# Point mutations in a minibinder against an N-acetyltransferase domain

The target is an N-acetyltransferase domain-containing protein from Pseudomonadota.

Target sequence: MAICIEMVANPGQDERSAIVKPLRAHNRAKGGDPQAETVALLVRDEHTNDVIGGLHGEFFYRWLYIELLAIPEQARGQGIGSRLIRMAEDLAREKGCVGIWLDTFDFQAPEFYKELGYSQFGQLDDFPPGHKRFYFQKRLR

Starting minibinder: NEIGSPLTITVLMPFLGRQITITLVFYKFEDGRVLAKVRVRKEGDPPDAYSEAELVFDGLSDDEDNRRSLAAALELARQ

All structures here are computed, and each outcome comes from comparing predicted interfaces rather than from measurement.

## Design 1: L70F

L70F ranks lower than the starting sequence, which remains the working design. L70 sits in the binder's helix and rests against target M87. With phenylalanine there is no reliably predicted complex to inspect, but a rigid ring may fit poorly in a space that suits leucine.

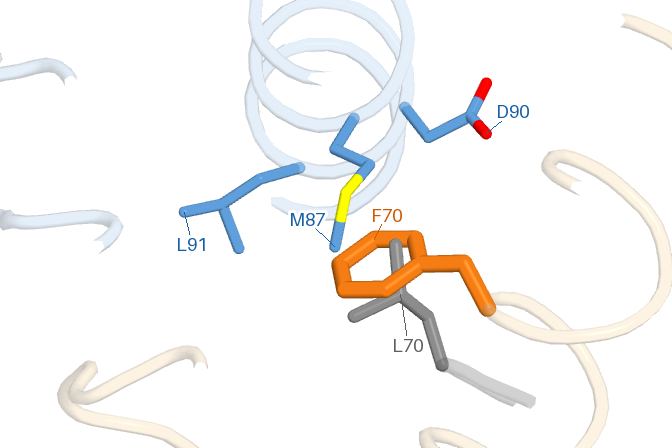
L70F near target M87, D90 and L91, with the old side chain gray, the new one orange and target residues blue. Only one of the repeated predictions is pictured each time, with dashes for its possible hydrogen bonds; the text counts only contacts that most of the models share.

## Design 2: R67V

R67V gives a predicted loss. In the working design, this helix arginine forms a salt bridge with target D90. Valine offers that carboxylate neither a charge nor a side-chain hydrogen bond, which is a likely cause, although the mutant's placement on the target is uncertain.

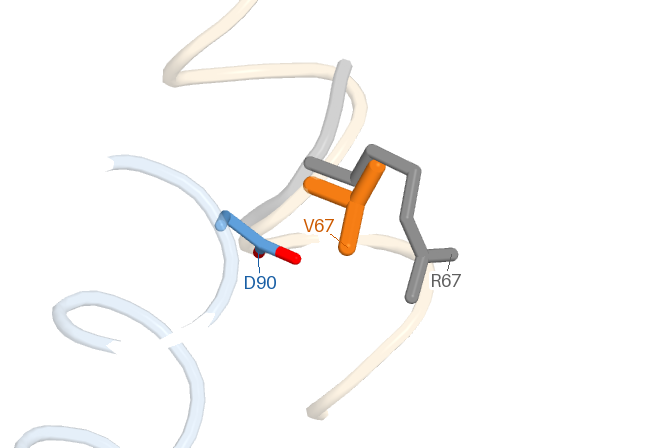
R67V beside target D90.

## Design 3: R67D

With R67D, predicted binding is also reduced, so arginine stays. The mutation replaces the positive partner of target D90 with another acid. Repulsion is a reasonable inference, though the modelled complex is too uncertain to confirm it.

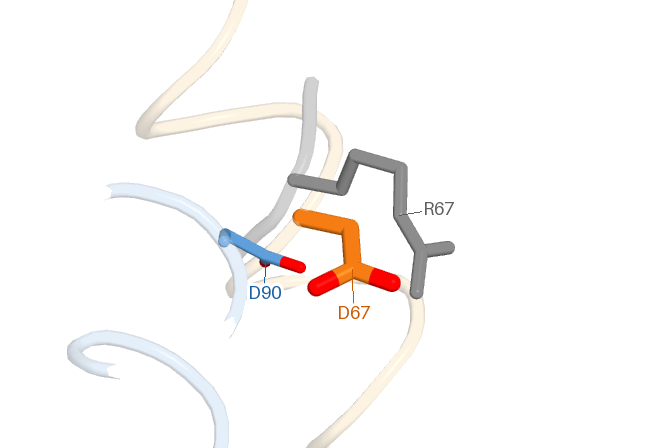
R67D shown with target D90.

## Design 4: L12I

L12I leaves predicted binding essentially unchanged, and leucine is retained. Position 12, in the binder's first strand, pairs with target A40 through a backbone hydrogen bond. Isoleucine preserves that bond while giving up leucine's packing against A40, suggesting that the backbone matters more here.

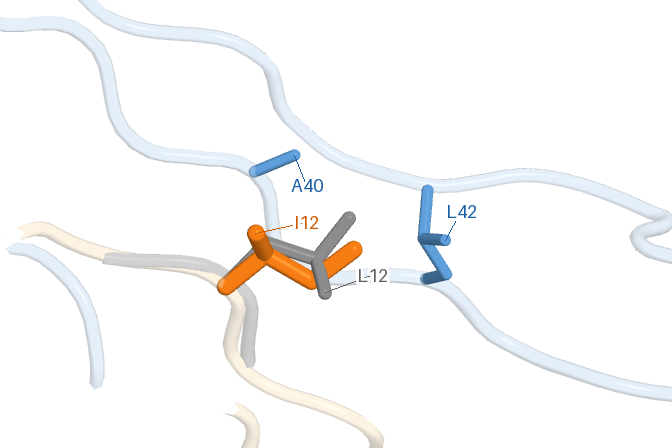
L12I alongside target A40 and L42.

## Design 5: I9V

I9V ranks lower than the working design. From the first strand, I9 reaches L84 and M87, a hydrophobic patch on a target helix. Valine has similar branching but one carbon fewer, so it may underfill that space. Its own contacts cannot be assigned with confidence.

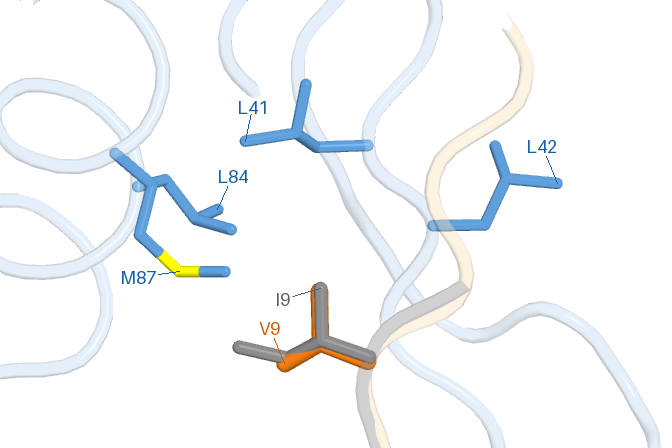
I9V among target L41, L42, L84 and M87.

## Design 6: T8I

T8I brings a predicted gain and becomes the working design. The backbone hydrogen bond from this strand position to target R44 persists, and isoleucine adds packing against target R44 and E46. Binder R67 also settles against target D90.

Charged residues have nonpolar stems that a hydrophobic neighbor can cover. Isoleucine probably takes advantage of this while keeping the beta-branched shape that suits threonine to a strand.

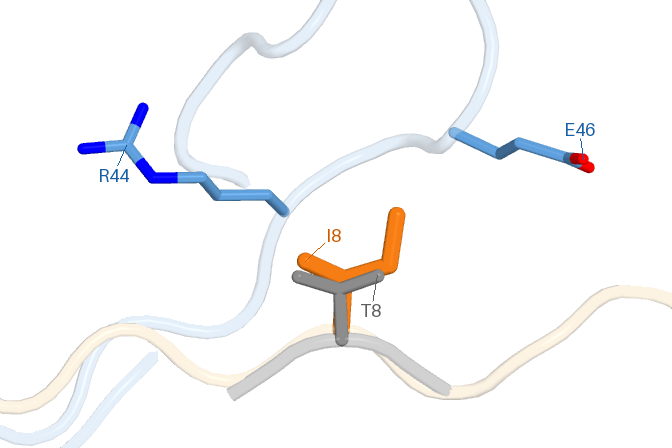
T8I next to target R44 and E46.

## Design 7: F26H

F26H causes a large predicted loss against the T8I working design. F26 lies in the binder's second strand and only grazes target R83, and the histidine variant has no dependable placement. So light a contact does not explain the drop. Perhaps phenylalanine supports the binder's own fold in a way that a more polar ring cannot.

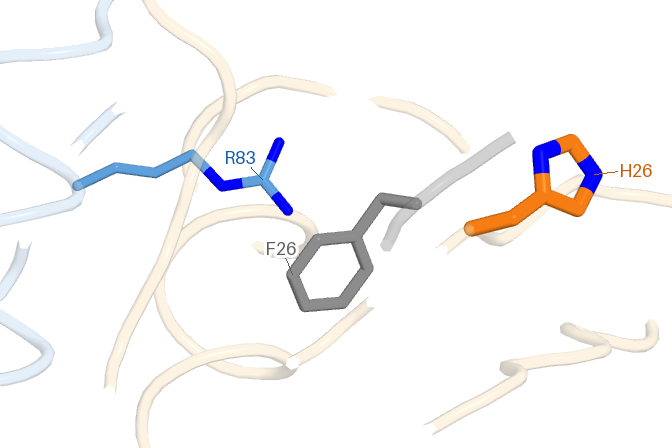
F26H laid onto the earlier design's pose, near target R83.

## Design 8: L7A

Predicted binding is sharply reduced by L7A. This first-strand leucine nestles against I80 and R83 on the target helix. Alanine's methyl group is probably too short to cover either, and the prediction no longer settles on a clear binding arrangement.

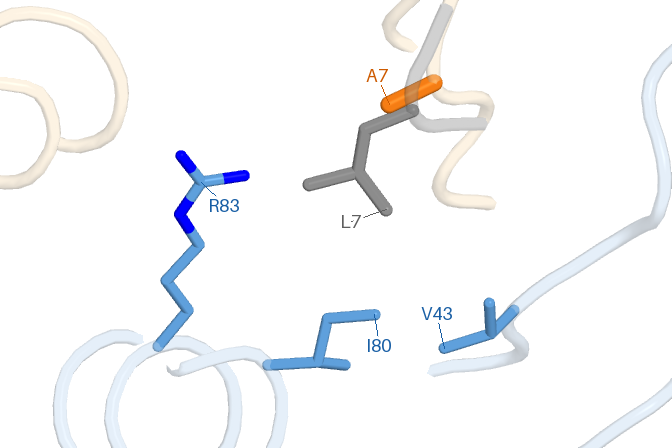
L7A with target V43, I80 and R83.

## Design 9: V11R

V11R ranks far lower. In the working design, this strand valine lightly brushes target V39, A40, L41 and L91, all nonpolar. The mutant cannot be positioned reliably, but a long, charged side chain would plausibly be hard to accommodate among those neighbors.

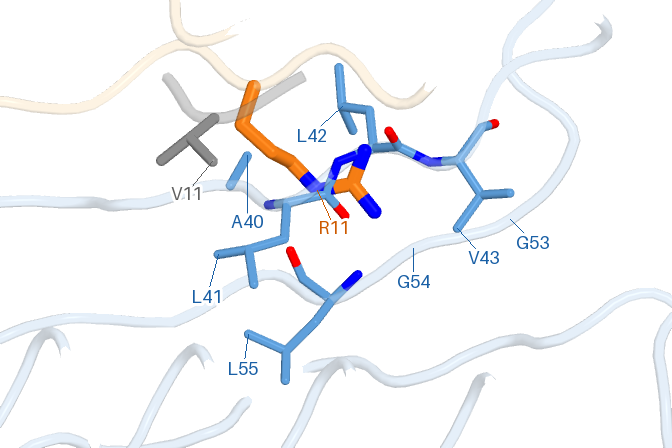
V11R superimposed on the earlier design's pose, with target A40 to V43 and G53 to L55.

## Design 10: P14K

P14K produces a large predicted gain, making T8I+P14K the working design. Lysine keeps the contact that proline makes with target E37, and a backbone hydrogen bond to target K95 appears.

Proline restricts backbone geometry and lacks an amide hydrogen, so it often sits awkwardly in a strand. The benefit may come from freeing the backbone, from positive charge near E37, or both. This single substitution cannot separate them.

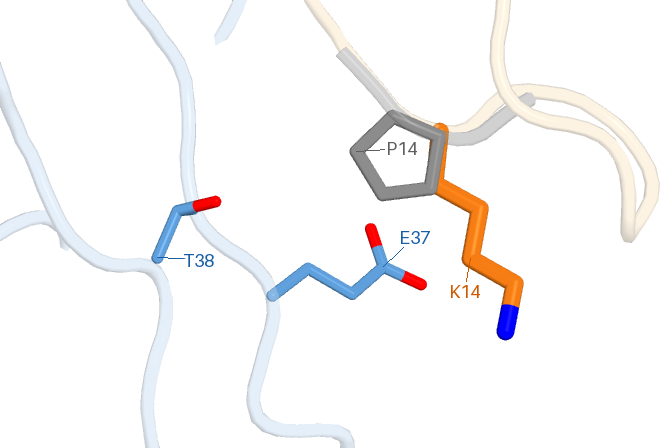
P14K beside target E37 and T38.

## Design 11: F15R

F15R ranks lower than the new working design. At this strand position, phenylalanine makes only glancing contact with target E94, whereas arginine forms a salt bridge with it. However, binder M13 loses its packing against target V39. An added charge pair apparently does not make up for disturbed hydrophobic contact nearby.

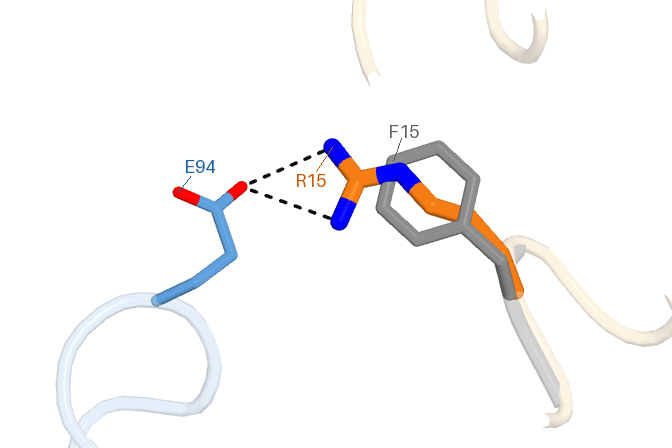
F15R shown with target E94.

## Design 12: S5A

S5A ranks about level and is not carried forward. Serine and alanine both just skim target E46 from a binder loop, so the hydroxyl seems to contribute little to the interface.

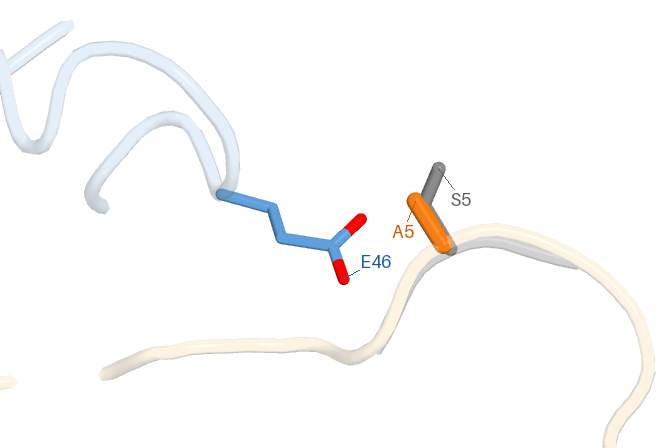
S5A near target E46.

## Design 13: I8Y

The result for I8Y is a predicted loss, and isoleucine stays. Tyrosine maintains the backbone bond to target R44 and the contact with target E46, but it no longer lies against R44. Binder F26 moves into closer contact with target R83 without offsetting this. Isoleucine's advantage therefore seems to lie in its shape, since more bulk does not help.

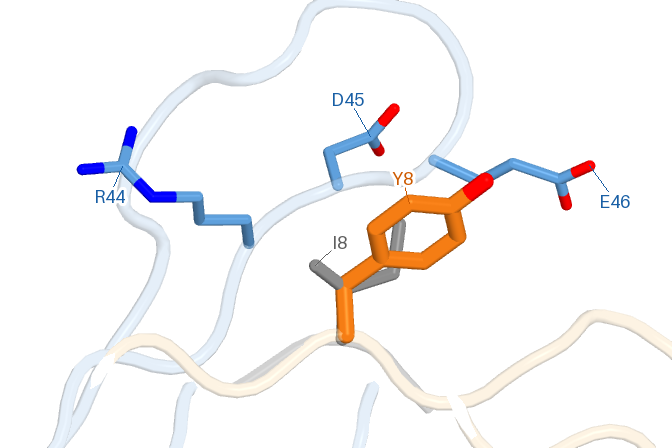
I8Y alongside target R44, D45 and E46.

## Design 14: V11Y

With V11Y, predicted binding is greatly reduced. Valine contacts target L41 in the current working design, and tyrosine extends that reach to target M87 and L91. Elsewhere, binder T10 loses its packing with target R44, binder M13 leaves target V39, and binder L70 shifts from target M87 to D90.

The ring appears to make room for itself at its neighbors' expense. Together with V11R, this points to a size limit at position 11.

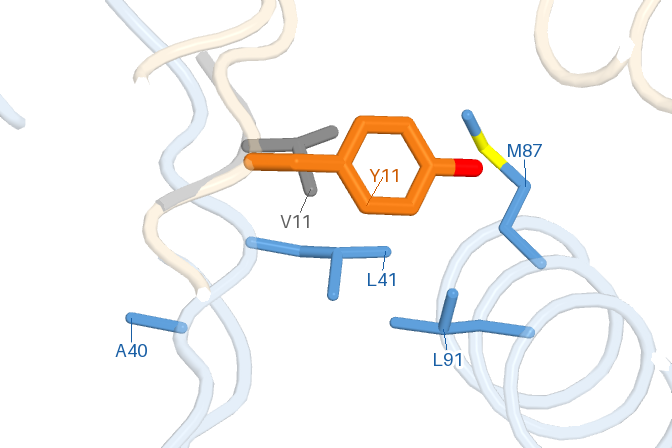
V11Y among target A40, L41, M87 and L91.

## Design 15: R67S

Predicted binding is about unchanged with R67S, so the working design keeps arginine. Serine replaces the salt bridge and packing at target D90 with a hydrogen bond to the same residue. A hydrogen-bond donor may thus be enough here. That would fit the losses with valine and aspartate, although those mutations are made in the starting sequence.

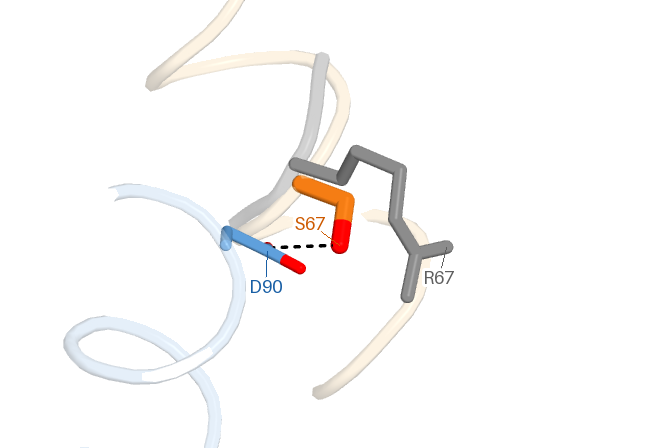
R67S next to target D90.

## Design 16: F26S

F26S ranks far below the working design. As with histidine, no trustworthy complex emerges, and phenylalanine's marginal contact with target R83 cannot account for the effect. Both results are consistent with the binder needing a large hydrophobic residue here to hold its shape.

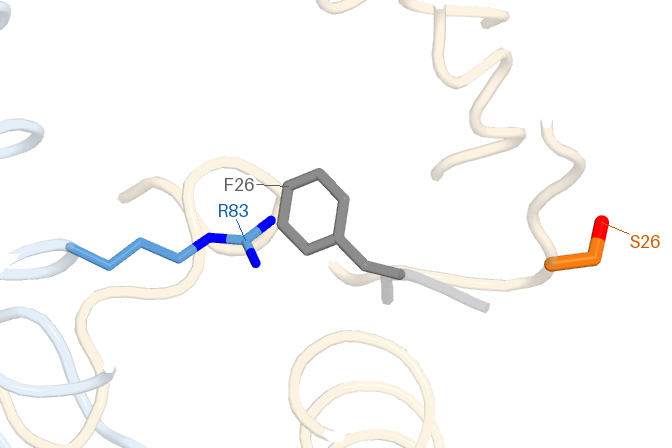
F26S placed on the earlier design's pose, beside target R83.

## Design 17: R78Y

A large predicted loss follows from R78Y. Near the end of the binder's helix, R78 forms a salt bridge with target E94, which neutral tyrosine cannot reproduce. That pair may secure this end of the helix, though the mutant's geometry is too doubtful to show what happens without it.

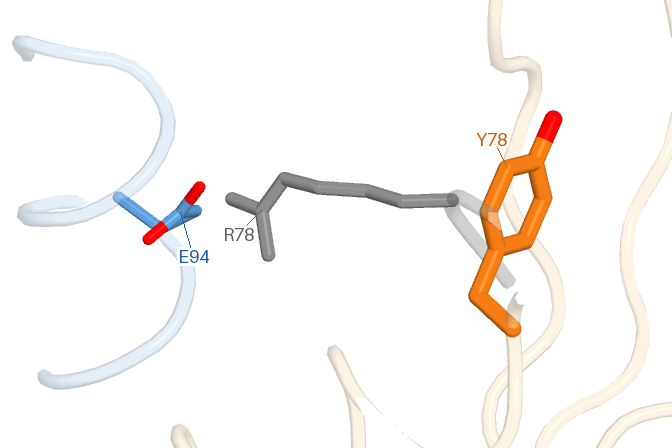
R78Y overlaid on the earlier design's pose, with target E94.

## Design 18: N66S

N66S ranks higher and joins the working design. Like asparagine, serine at this helix position hydrogen-bonds to target R83 and touches target M87. The differences lie elsewhere: binder I9 now packs against target L84 and binder L74 against target L91, while binder L12 loses its packing with target A40. The shorter side chain may let the hydrophobic surfaces fit more closely while preserving the polar link.

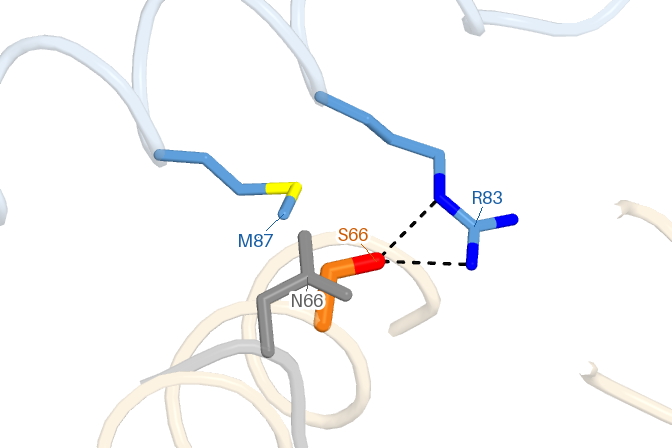
N66S near target R83 and M87.

## The final design: T8I+P14K+N66S

The best design of the series carries T8I+P14K+N66S. It ranks far higher than the start, and its interface is predicted with confidence.

Final sequence: NEIGSPLIITVLMKFLGRQITITLVFYKFEDGRVLAKVRVRKEGDPPDAYSEAELVFDGLSDDEDSRRSLAAALELARQ

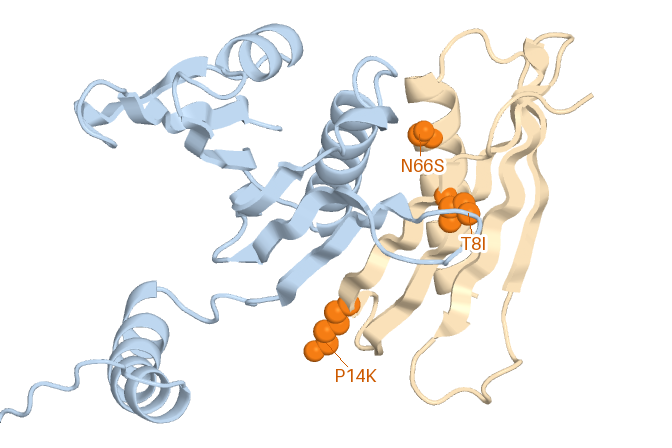
The whole final complex, with the target pale blue, the binder pale orange and the side chains changed by T8I+P14K+N66S as orange spheres.

## What this target wants from a binder

The predictions favor a binder strand whose backbone at positions 8, 10 and 12 pairs with target R44, L42 and A40. Its side chains do best when hydrophobic and closely sized: leucine at 7 for target I80 and R83, isoleucine at 8 for R44 and E46, isoleucine at 9 for L84 and M87, and a compact valine at 11 for L41. At 14, near target E37 and K95, lysine is strongly preferred to proline.

On the binder's helix, the favored arrangement has L70 and L74 covering target M87 and L91, with a small polar serine at 66 bonding to target R83. Complementary charges surround this patch: binder D62 and D63 meet target R83 and R86, while binder R67 and R78 meet target D90 and E94. Serine also serves at 67, and the roles of D62, D63 and L74 rest on modelled contacts alone.

In the binder, the predictions argue against shortening L7 or I9, putting aromatic rings at 8, 11, 70 or 78, placing arginine at 11 or 15, and using valine or aspartate at 67. They also favor keeping F26, despite how little of the target it touches.